Student: The target is a bacterial DUF433 domain-containing protein, with this sequence: MSRGVKTWQQTEALLAVMTRAEKAQLLQWVVRDLGDAFPGVESSPGVCGGEPCIVRTRIPVWLLVQARRLGASEADLLQAYPSLRAEDLANAWAYYRSHRREIERQIREHEEA

The starting antibody Fv, numbered sequentially along each chain, is: VH: DVQLQESGPSLVKPSQTLSLTCSVTGDSLTDFVWSWIRKFPGNRLEYMGYVSEDGRTGYNPSLKSRISITRDTSKNQYYLDLNSVTTEDTATYYCANELLDYWGQGTLVTVSA VL: DIVLTQSPATLSVTPGNSVSLSCRASQSIIMFLHWYQQKSHESPRLLIKFRKQLESGIPSRFSGSGSGTDFTLSINSVETEDFGMYFCQQGKDGPATFGGGTKLEIK

Computed backbone of the complex, before any changes:
């Protein structure tokens, strides 16, 4: 049995015996822990300088957004980066829509440097 | 921090197969795309091909079916095989990551009778 | 294949002066143009990625400009450590291709 399956089974058992107050506290901790979490995108020290990047890659979201602005198609992006998949682009656009100010700042910093 | 190191013979006879190893530390082969590049006498650089995080390969058409890039994920190593070499394959061979921002030190391979 | 043409082939400069190196692509590569420096007996070193983005640890006297087919690497106030070969590389279409290089040498 994989660690992920065993971990989830143990978690379900704990949830079954927790009070509503305890579940509310757990939800608070999970929300804090997931703060920057986003499907298919991660920000890690030592990867892309901590900038949000497509998981499994070192390709930052700001780069994909900027490339689109300069006229690259999604097909162009998938061709330029063998590591990218179509779902990665969907995740990048979703990330951009919900983190617009951050990504716009990153584009400006890289273009004006 | 990613480090790459090429190893293999420095001298290969014409018509033989040139075989090189790239040892990667700091990242897993299954997380990124990895490349081979060579530099000819006279400062001409040629991108040779890649192996992706899930084992797909892409090769420079100029090398046609002479090139093979493989990997051993348990050793975190990937390999270059170039068949039927001639003196025109004399070059310094580099391994590098997908975005070509991390390069090995390079290894000179001379093809001579 | 996308052909990158670098000019001039050799550029002689007195330290302290500024220079510009040209790279022209045979077709549009949008922003997928990168610049490398290679000194004798060293591996290529990425200077500029995606036409303008300065790589970490590269002095600010290096800058890049252009888009589409015409790109320029500029070095403001060349220092003695800057002499060597400079290559452009496109990453838009496979296979990636490199320019023929510009040798920057002391005048």
């Amino acid at each position: 049995m994989s660690r992920g399956v065993k971990t989830w089974q143990q978690t379900e058992a704990l949830l079954a015996v927790m009070t509503r107050a305890e579940k509310a506290q757990l939800l608070q901790w999970v929300v804090r822990d997931l703060g920057d979490a986003f499907p298919g995108v991660e920000s890690s020290p030592g990867v892309c300088g901590g900038e949000p990047c497509i998981v499994r890659t070192r390709i930052p979201v700001w780069l994909l957004v900027q490339a689109r602005r300069l006229g690259a198609s999604e097909a162009d992006l998938l061709q330029a980066y063998p590591s990218l998949r179509a779902e990665d682009l969907a995740n990048a656009w979703a990330y951009y829509r919900s983190h617009r100010r951050e990504i716009e700042r990153q584009i400006r910093e890289h273009e004006e440097a | 921090d990613v480090q790459l190191q090429e190893s293999g013979p420095s001298l290969v006879k014409p018509s033989q197969t040139l075989s090189l190893t790239c040892s990667v530390t700091g990242d897993s082969l299954t997380d990124f795309v990895w490349s081979w590049i060579r530099k000819f006498p006279g400062n001409r650089l040629e991108y040779m091909g890649y192996v992706s995080e899930d084992g797909r390969t892409g090769y420079n058409p100029s090398l046609k079916s002479r090139i093979s890039i493989t990997r051993d994920t348990s050793k975190n190593q990937y390999y270059l095989d170039l068949n039927s070499v001639t003196t025109e394959d004399t070059a310094t061979y580099y391994c590098a990551n997908e975005l070509l921002d991390y390069w090995g030190q390079g290894t000179l391979v001379t093809v001579s009778a | 294949d996308i052909v990158l043409t670098q000019s001039p082939a050799t550029l002689s400069v007195t330290p302290g002066n500024s220079v510009s190196l040209s790279c022209r692509a045979s077709q549009s590569i949008i922003m997928f143009l990168h610049w490398y420096q290679q000194k004798s007996h060293e591996s290529p070193r990425l200077l500029i990625k995606f036409r303008k983005q300065l790589e970490s640890g590269i002095p600010s006297r290096f800058s890049g400009s252009g888009s589409g087919t015409d790109f320029t690497l500029s070095i403001n106030s060349v220092e003695t450590e800057d002499f060597g070969m400079y290559f452009c590389q496109q990453g838009k279409d496979g296979p990636a291709t490199f320019g023929g290089g510009t040798k920057l040498e002391i005048k």

Tutor: Every structure and outcome here comes from prediction rather than measurement, so real binding may differ.

Student: VH Tyr50 rests against target Pro82. What does VH Y50R do to binding?

Tutor: It is predicted to weaken binding sharply, leaving no reliable pose. Aromatic rings stack well on proline, and a flexible, charged arginine is probably a poor substitute.

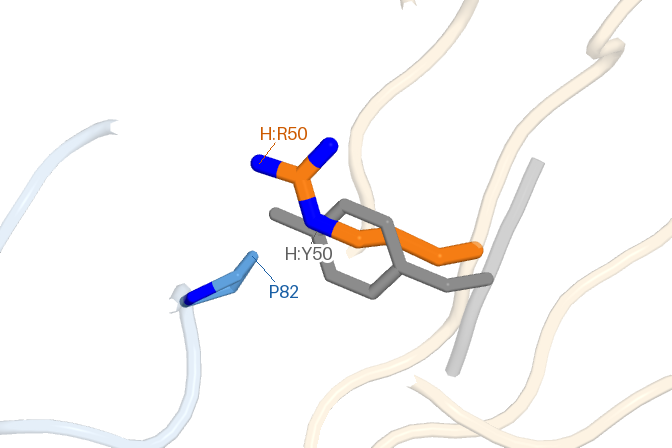
VH Y50R beside target Pro82, with the old side chain gray, the new one orange and the target's residues blue. In every panel, a dashed line is a polar contact in that particular model; the text counts only contacts that most of the models share.

Student: Is VH D31E/Y50R with VL R51G worth pursuing? VH Asp31 grazes target Arg56 and Thr57, VH Tyr50 meets Pro82, and VL Arg51 forms a salt bridge with target Glu111.

Tutor: No, it is predicted to bind far worse, again without a dependable pose. Y50R does that alone, so we learn little about the other changes.

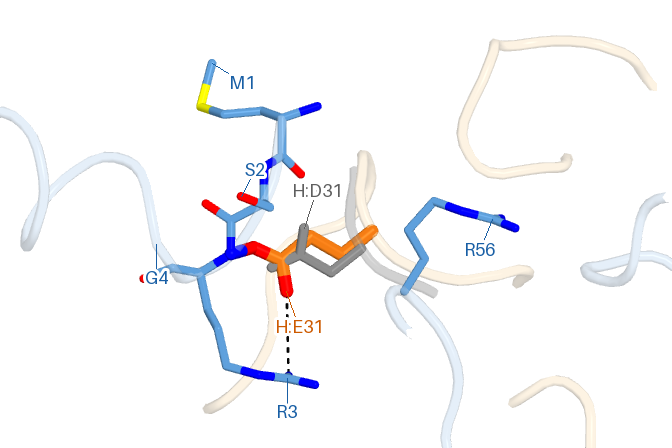
VH D31E with target Arg56 and residues Met1 to Gly4.

Student: Which way does binding move with VH E53Y and VL M31H/Q53M? VH Glu53 pairs with target Arg56 and Arg85. VL Met31 touches target Leu63, Gln66, Ala67 and Leu70, while VL Gln53 contacts target Trp62 and hydrogen-bonds to His110.

Tutor: Steeply upward in the prediction, making this the best design so far. VH Tyr53 lies against target Arg56 and Ser83 and hydrogen-bonds to Arg85. VL His31 keeps target Ala67 and Leu70, and VL Met53 keeps Trp62 and His110 without the hydrogen bond.

VH Thr30 and Phe32 also gain backbone hydrogen bonds to target Arg56, and VH Asp31 a salt bridge. A better-seated VH loop may outweigh the bonds VL loses to target Glu111, but no single change can take the credit.

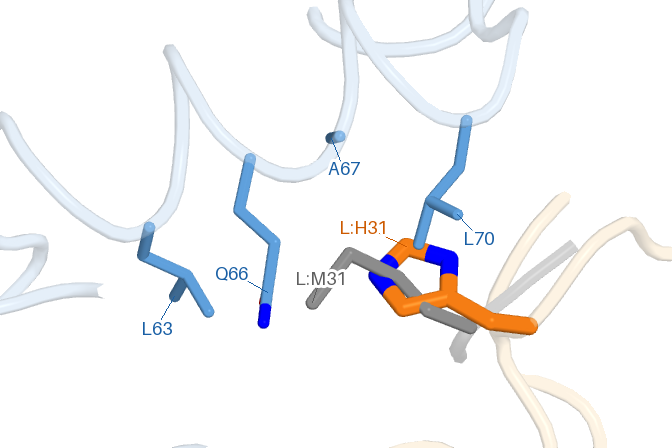
VL M31H with target Leu63, Gln66, Ala67 and Leu70.

Student: On that new design, what does VH T30I/D31E/R56K do? VH Thr30 and Asp31 make those bonds to target Arg56, and VH Arg56 hydrogen-bonds to the backbone of target Pro82, near Arg85.

Tutor: It greatly weakens predicted binding. VH Ile30 and Lys56 make no lasting contact, and VH Glu31 touches target Arg56 without a salt bridge. Keeping a charge evidently need not keep a bond, perhaps because reach and geometry differ.

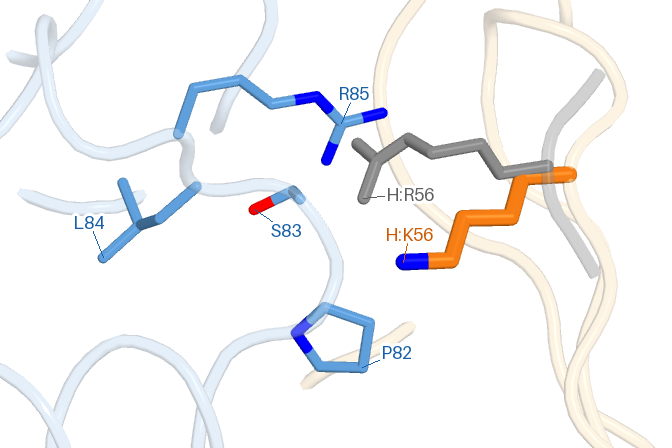
VH R56K with target Pro82, Ser83, Leu84 and Arg85.

Student: Is VH D31N/F32G/Y53D worth pursuing? VH Asp31 pairs with target Arg56, VH Phe32 covers target Arg56, Thr57 and Arg58, and VH Tyr53 meets target Arg56, Ser83 and Arg85.

Tutor: Not for binding, which is predicted to stay about level, so we keep the previous design. VH Asn31 loses the salt bridge, while VH Gly32 retains only the backbone hydrogen bond to target Arg56, which needs no side chain. VH Asp53 forms salt bridges with target Arg56 and Arg85, possibly offsetting the losses.

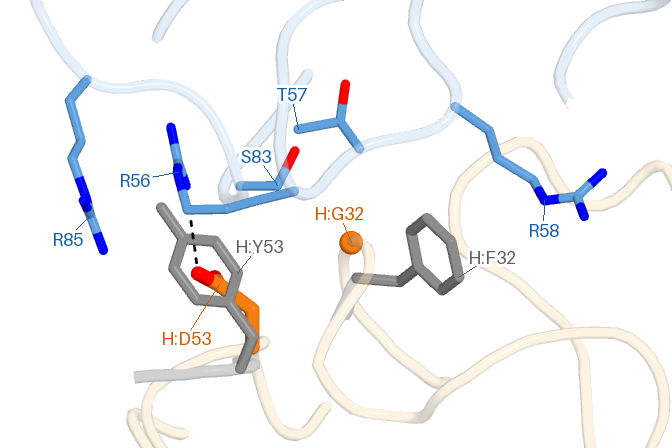
VH F32G/Y53D with target Arg56, Thr57, Arg58, Ser83 and Arg85.

Student: Which direction does VH D54T with VL I30T/G94D take? VH Asp54 pairs with target Arg85, VL Ile30 touches target Leu70 and Ala72, and VL Gly94 brushes target Gln79.

Tutor: Far downward, with no trustworthy pose predicted. The candidate removes a salt bridge, puts a polar group against a hydrophobic patch and adds an acid on the side facing target Asp76. Any of these could be responsible.

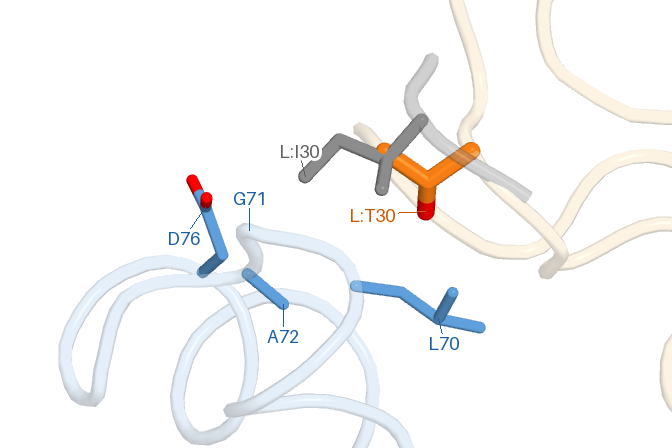
VL I30T with target Leu70, Gly71, Ala72 and Asp76.

Student: What does VH D27H/Y53R/L99M do? VH Asp27 forms a salt bridge with target Arg58, VH Tyr53 sits by target Arg56, Ser83 and Arg85, and VH Leu99 touches target Tyr81.

Tutor: Predicted binding falls steeply, and the model finds no convincing placement. Removing an acid and adding an arginine probably suits this arginine-rich surface badly, though the changes aren't separated.

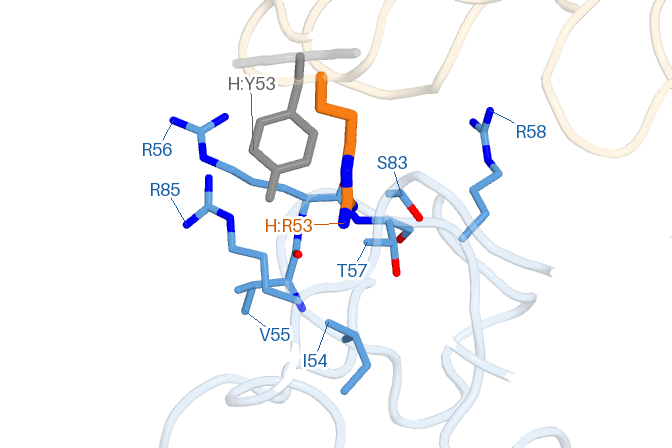
VH Y53R, overlaid on the earlier design's pose, with target Arg56, Thr57, Arg58, Ser83 and Arg85.

Student: Is VL K92Y worth pursuing? VL Lys92 forms a salt bridge with target Asp76 and a backbone hydrogen bond with Ala80.

Tutor: No, it is expected to bind much worse. VL Tyr92 touches and hydrogen-bonds to target Asp76, but both original bonds disappear, as do those from VH Thr30 and Asp31 to target Arg56. A neutral hydroxyl seems unable to replace the positive charge.

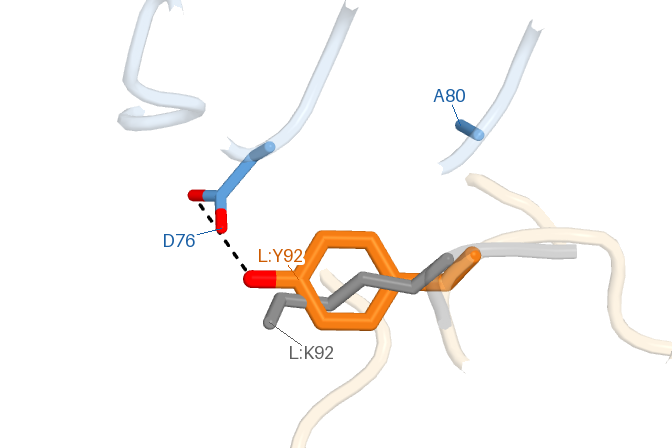
VL K92Y with target Asp76 and Ala80.

Student: VH Val33 contacts target Pro82 and Ser83. Which way does VH V33A move binding?

Tutor: Upward, by a clear predicted margin, and it becomes the best design so far. VH Ala33 touches only target Ser83, but VH Asp54 now nestles against target Arg85, and VH Arg56 adds hydrogen bonds to the backbone of target Ser83 and Leu84. The smaller side chain probably lets these neighbors settle closer.

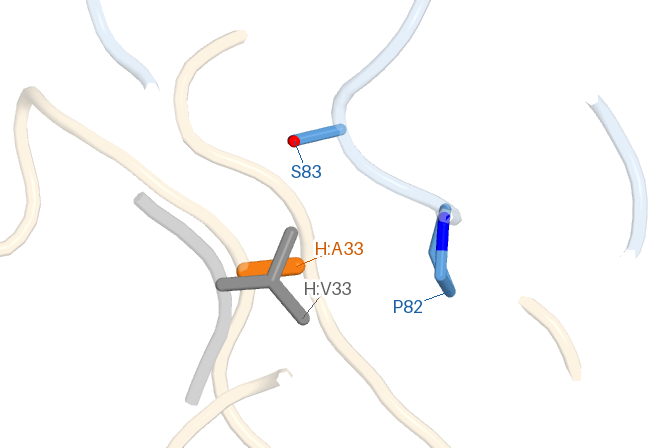
VH V33A with target Pro82 and Ser83.

Student: With that carried forward, what does VH E98T do? VH Glu98 lies against target Pro82 and Ser83, hydrogen-bonding to the serine's side chain and backbone.

Tutor: It severely weakens modelled binding, and no credible pose remains. Threonine is likely too short to reach, and lacks the carboxylate that can accept both bonds.

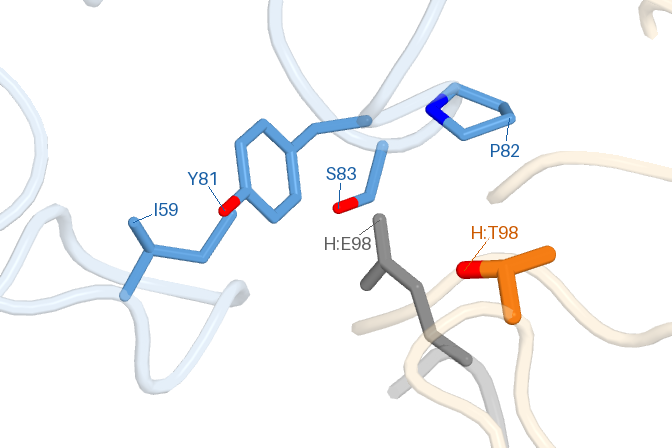
VH E98T with target Ile59, Tyr81, Pro82 and Ser83.

Student: Is VH Y53P worth pursuing? VH Tyr53 still contacts target Arg56 and Ser83 and hydrogen-bonds to Arg85.

Tutor: No, predicted binding is far worse. VH Pro53 reaches only target Ser83. VH Phe32 also loses its hold on target Arg56, and VH Ala33 its contact with Ser83. Proline offers the arginines neither an aromatic face nor an acid, and may distort the loop.

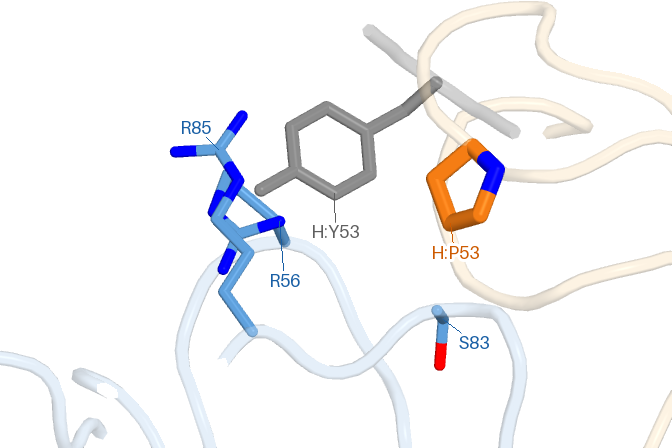
VH Y53P with target Arg56, Ser83 and Arg85.

Student: Where does binding go with VH A33T/Y50W and VL I30T? VH Ala33 touches target Ser83, VH Tyr50 meets target Pro82, and VL Ile30 meets target Leu70 and Ala72.

Tutor: Sharply downward in the model. VH Trp50 keeps target Pro82, but VH Thr33 only skims Pro82 and Ser83, and VL Thr30 loses steady contact. The contacts gained with V33A vanish, consistent with crowding by threonine or tryptophan, though the lost VL contact may matter too.

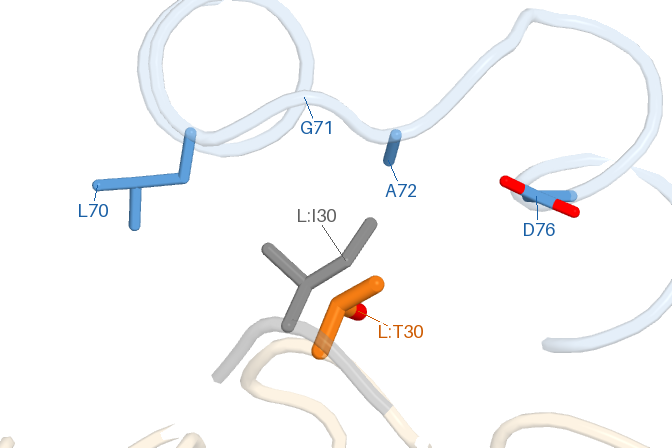
VL I30T with target Leu70, Gly71, Ala72 and Asp76.

Student: VH Thr30 now only grazes target Arg56. What does VH T30F do?

Tutor: Nothing notable; predicted binding holds steady, and the change isn't kept. VH Phe30 hydrogen-bonds to target Arg56 through its backbone, so the ring seems to contribute little.

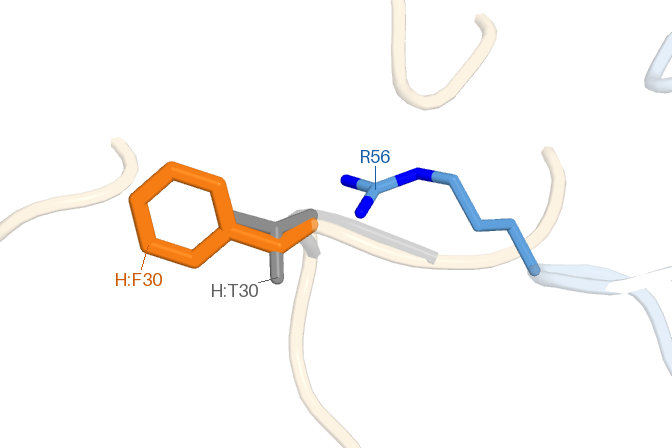
VH T30F beside target Arg56.

Student: Is VH F32G with VL K92Y/G94A worth pursuing? VH Phe32 spans target Arg56 to Arg58, VL Lys92 pairs with target Asp76, and the VL Gly94 backbone hydrogen-bonds to target Gln79.

Tutor: No, it is predicted to bind far worse. VH Gly32 keeps just its backbone bond to target Arg56, VL Tyr92 trades the salt bridge for a hydrogen bond, and VL Ala94 loses target Gln79. K92Y is the leading suspect, since it is damaging alone.

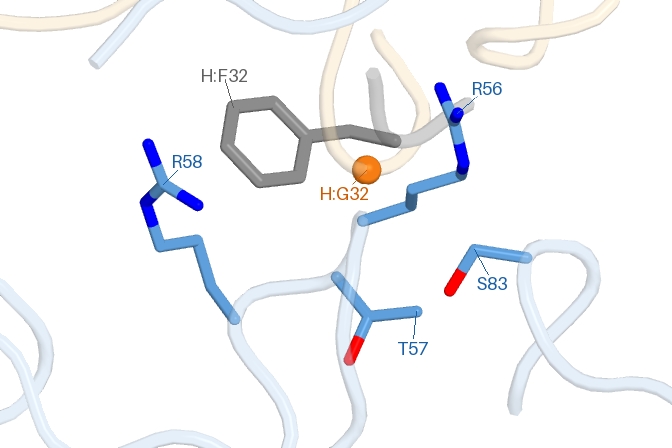
VH F32G with target Arg56, Thr57, Arg58 and Ser83.

Student: What is the direction for VH D27T/F32L/E98P? VH Asp27 pairs with target Arg58, VH Phe32 covers target Arg56 to Arg58, and VH Glu98 grips target Pro82 and Ser83.

Tutor: Downward: predicted binding plainly deteriorates, and the pose shifts. VH Thr27 and Pro98 have no stable contacts, while VH Leu32 touches target Arg56 and Ser83 without the backbone bond. New backbone bonds from VH Thr30 and Asp31 apparently cannot make up for losing both acids.

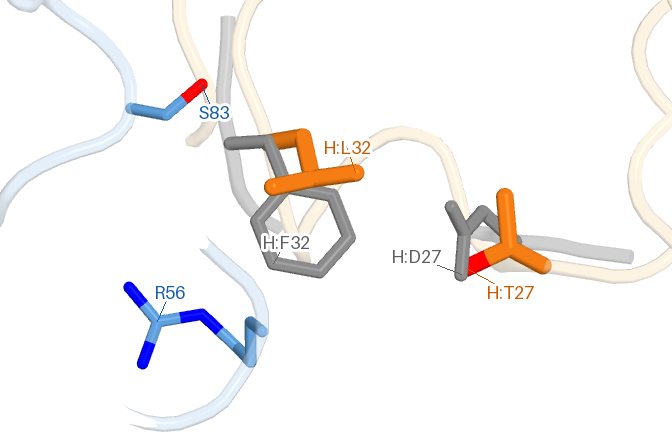
VH F32L/D27T, with the old binder overlaid on the new pose, beside target Arg56 and Ser83.

Student: What does VH D27P do by itself, given the salt bridge from VH Asp27 to target Arg58?

Tutor: It weakens predicted binding drastically, leaving the pose uncertain. Every candidate lacking this aspartate fares worse, which suggests the charge matters, although proline could also bend the loop.

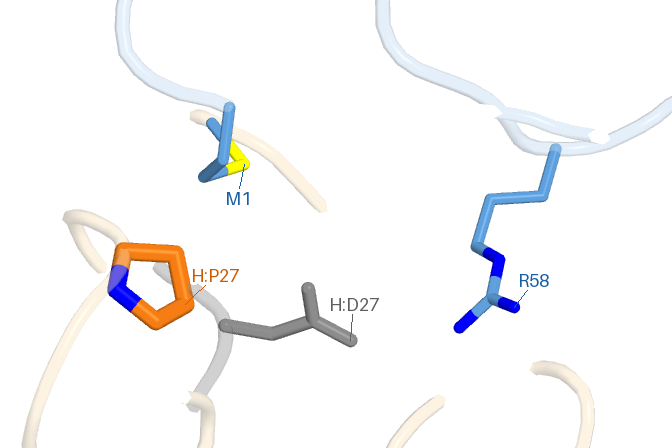
VH D27P with target Met1 and Arg58.

Student: Is VH D31Y/F32G with VL G94A worth pursuing? VH Asp31 touches target Arg56, VH Phe32 spans target Arg56 to Arg58, and the VL Gly94 backbone bonds to target Gln79.

Tutor: Yes, it is predicted to bind better, and it is kept. VH Tyr31 lies against target Arg56 and Arg58, VH Gly32 and VL Ala94 preserve their backbone bonds, and VL Lys92 adds close contact with target Asp76. The tyrosine may take over the surface the phenylalanine vacates. F32G and G94A also appear in the much poorer candidate with K92Y, so their value seems to depend on their company.

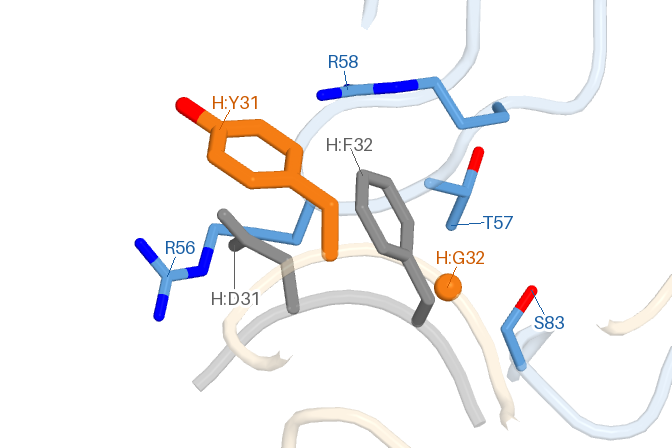
VH F32G/D31Y with target Arg56, Thr57, Arg58 and Ser83.

Student: Which design is best overall?

Tutor: That one, carrying VH D31Y/F32G/V33A/E53Y and VL M31H/Q53M/G94A. Its interface is confidently modelled, and its predicted binding is far better than the starting design's. Its sequence is: VH: DVQLQESGPSLVKPSQTLSLTCSVTGDSLTYGAWSWIRKFPGNRLEYMGYVSYDGRTGYNPSLKSRISITRDTSKNQYYLDLNSVTTEDTATYYCANELLDYWGQGTLVTVSA VL: DIVLTQSPATLSVTPGNSVSLSCRASQSIIHFLHWYQQKSHESPRLLIKFRKMLESGIPSRFSGSGSGTDFTLSINSVETEDFGMYFCQQGKDAPATFGGGTKLEIK

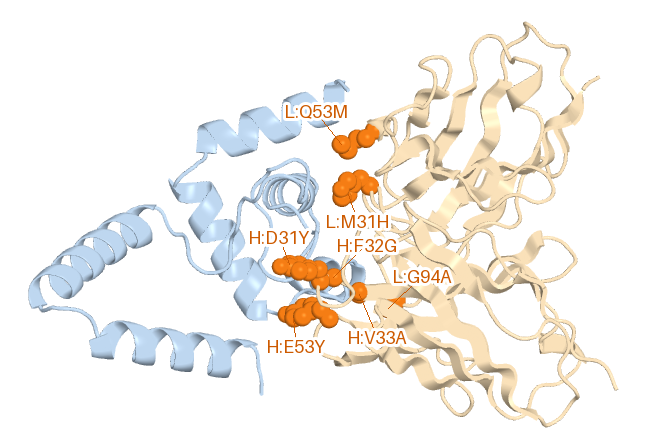
The whole final complex, with the target pale blue, the binder pale orange and side chains that differ from the start as orange spheres.

Student: So what does this target want from a binder?

Tutor: Around the target's arginines, the predictions favor acids and aromatic rings: VH Asp27 for Arg58, VH Asp54 for Arg85, and tyrosines at VH 31 and 53 against Arg56, which also bonds to the backbone at VH 32. Along the target loop from Tyr81 to Leu84, they favor VH Leu99 and Tyr50 for packing, VH Glu98 and Arg56 for hydrogen bonds, and a small alanine at VH 33.

On the target's helical face, the favored design pairs VL Lys92 with Asp76. It covers target Leu70, Ala72, Tyr81 and Leu63 with hydrophobic VL Ile30, Phe32 and Phe50, and sets VL His31 by target Ala67 and VL Met53 by target Trp62. Several of these positions are never changed alone, so their individual worth is less certain.

The clearest things to avoid are proline at VH 27 or 53, arginine at VH 50, threonine at VH 98 and tyrosine at VL 92. Combined changes also argue, more tentatively, against threonine at VL 30 and extra positive charge facing the target's arginines.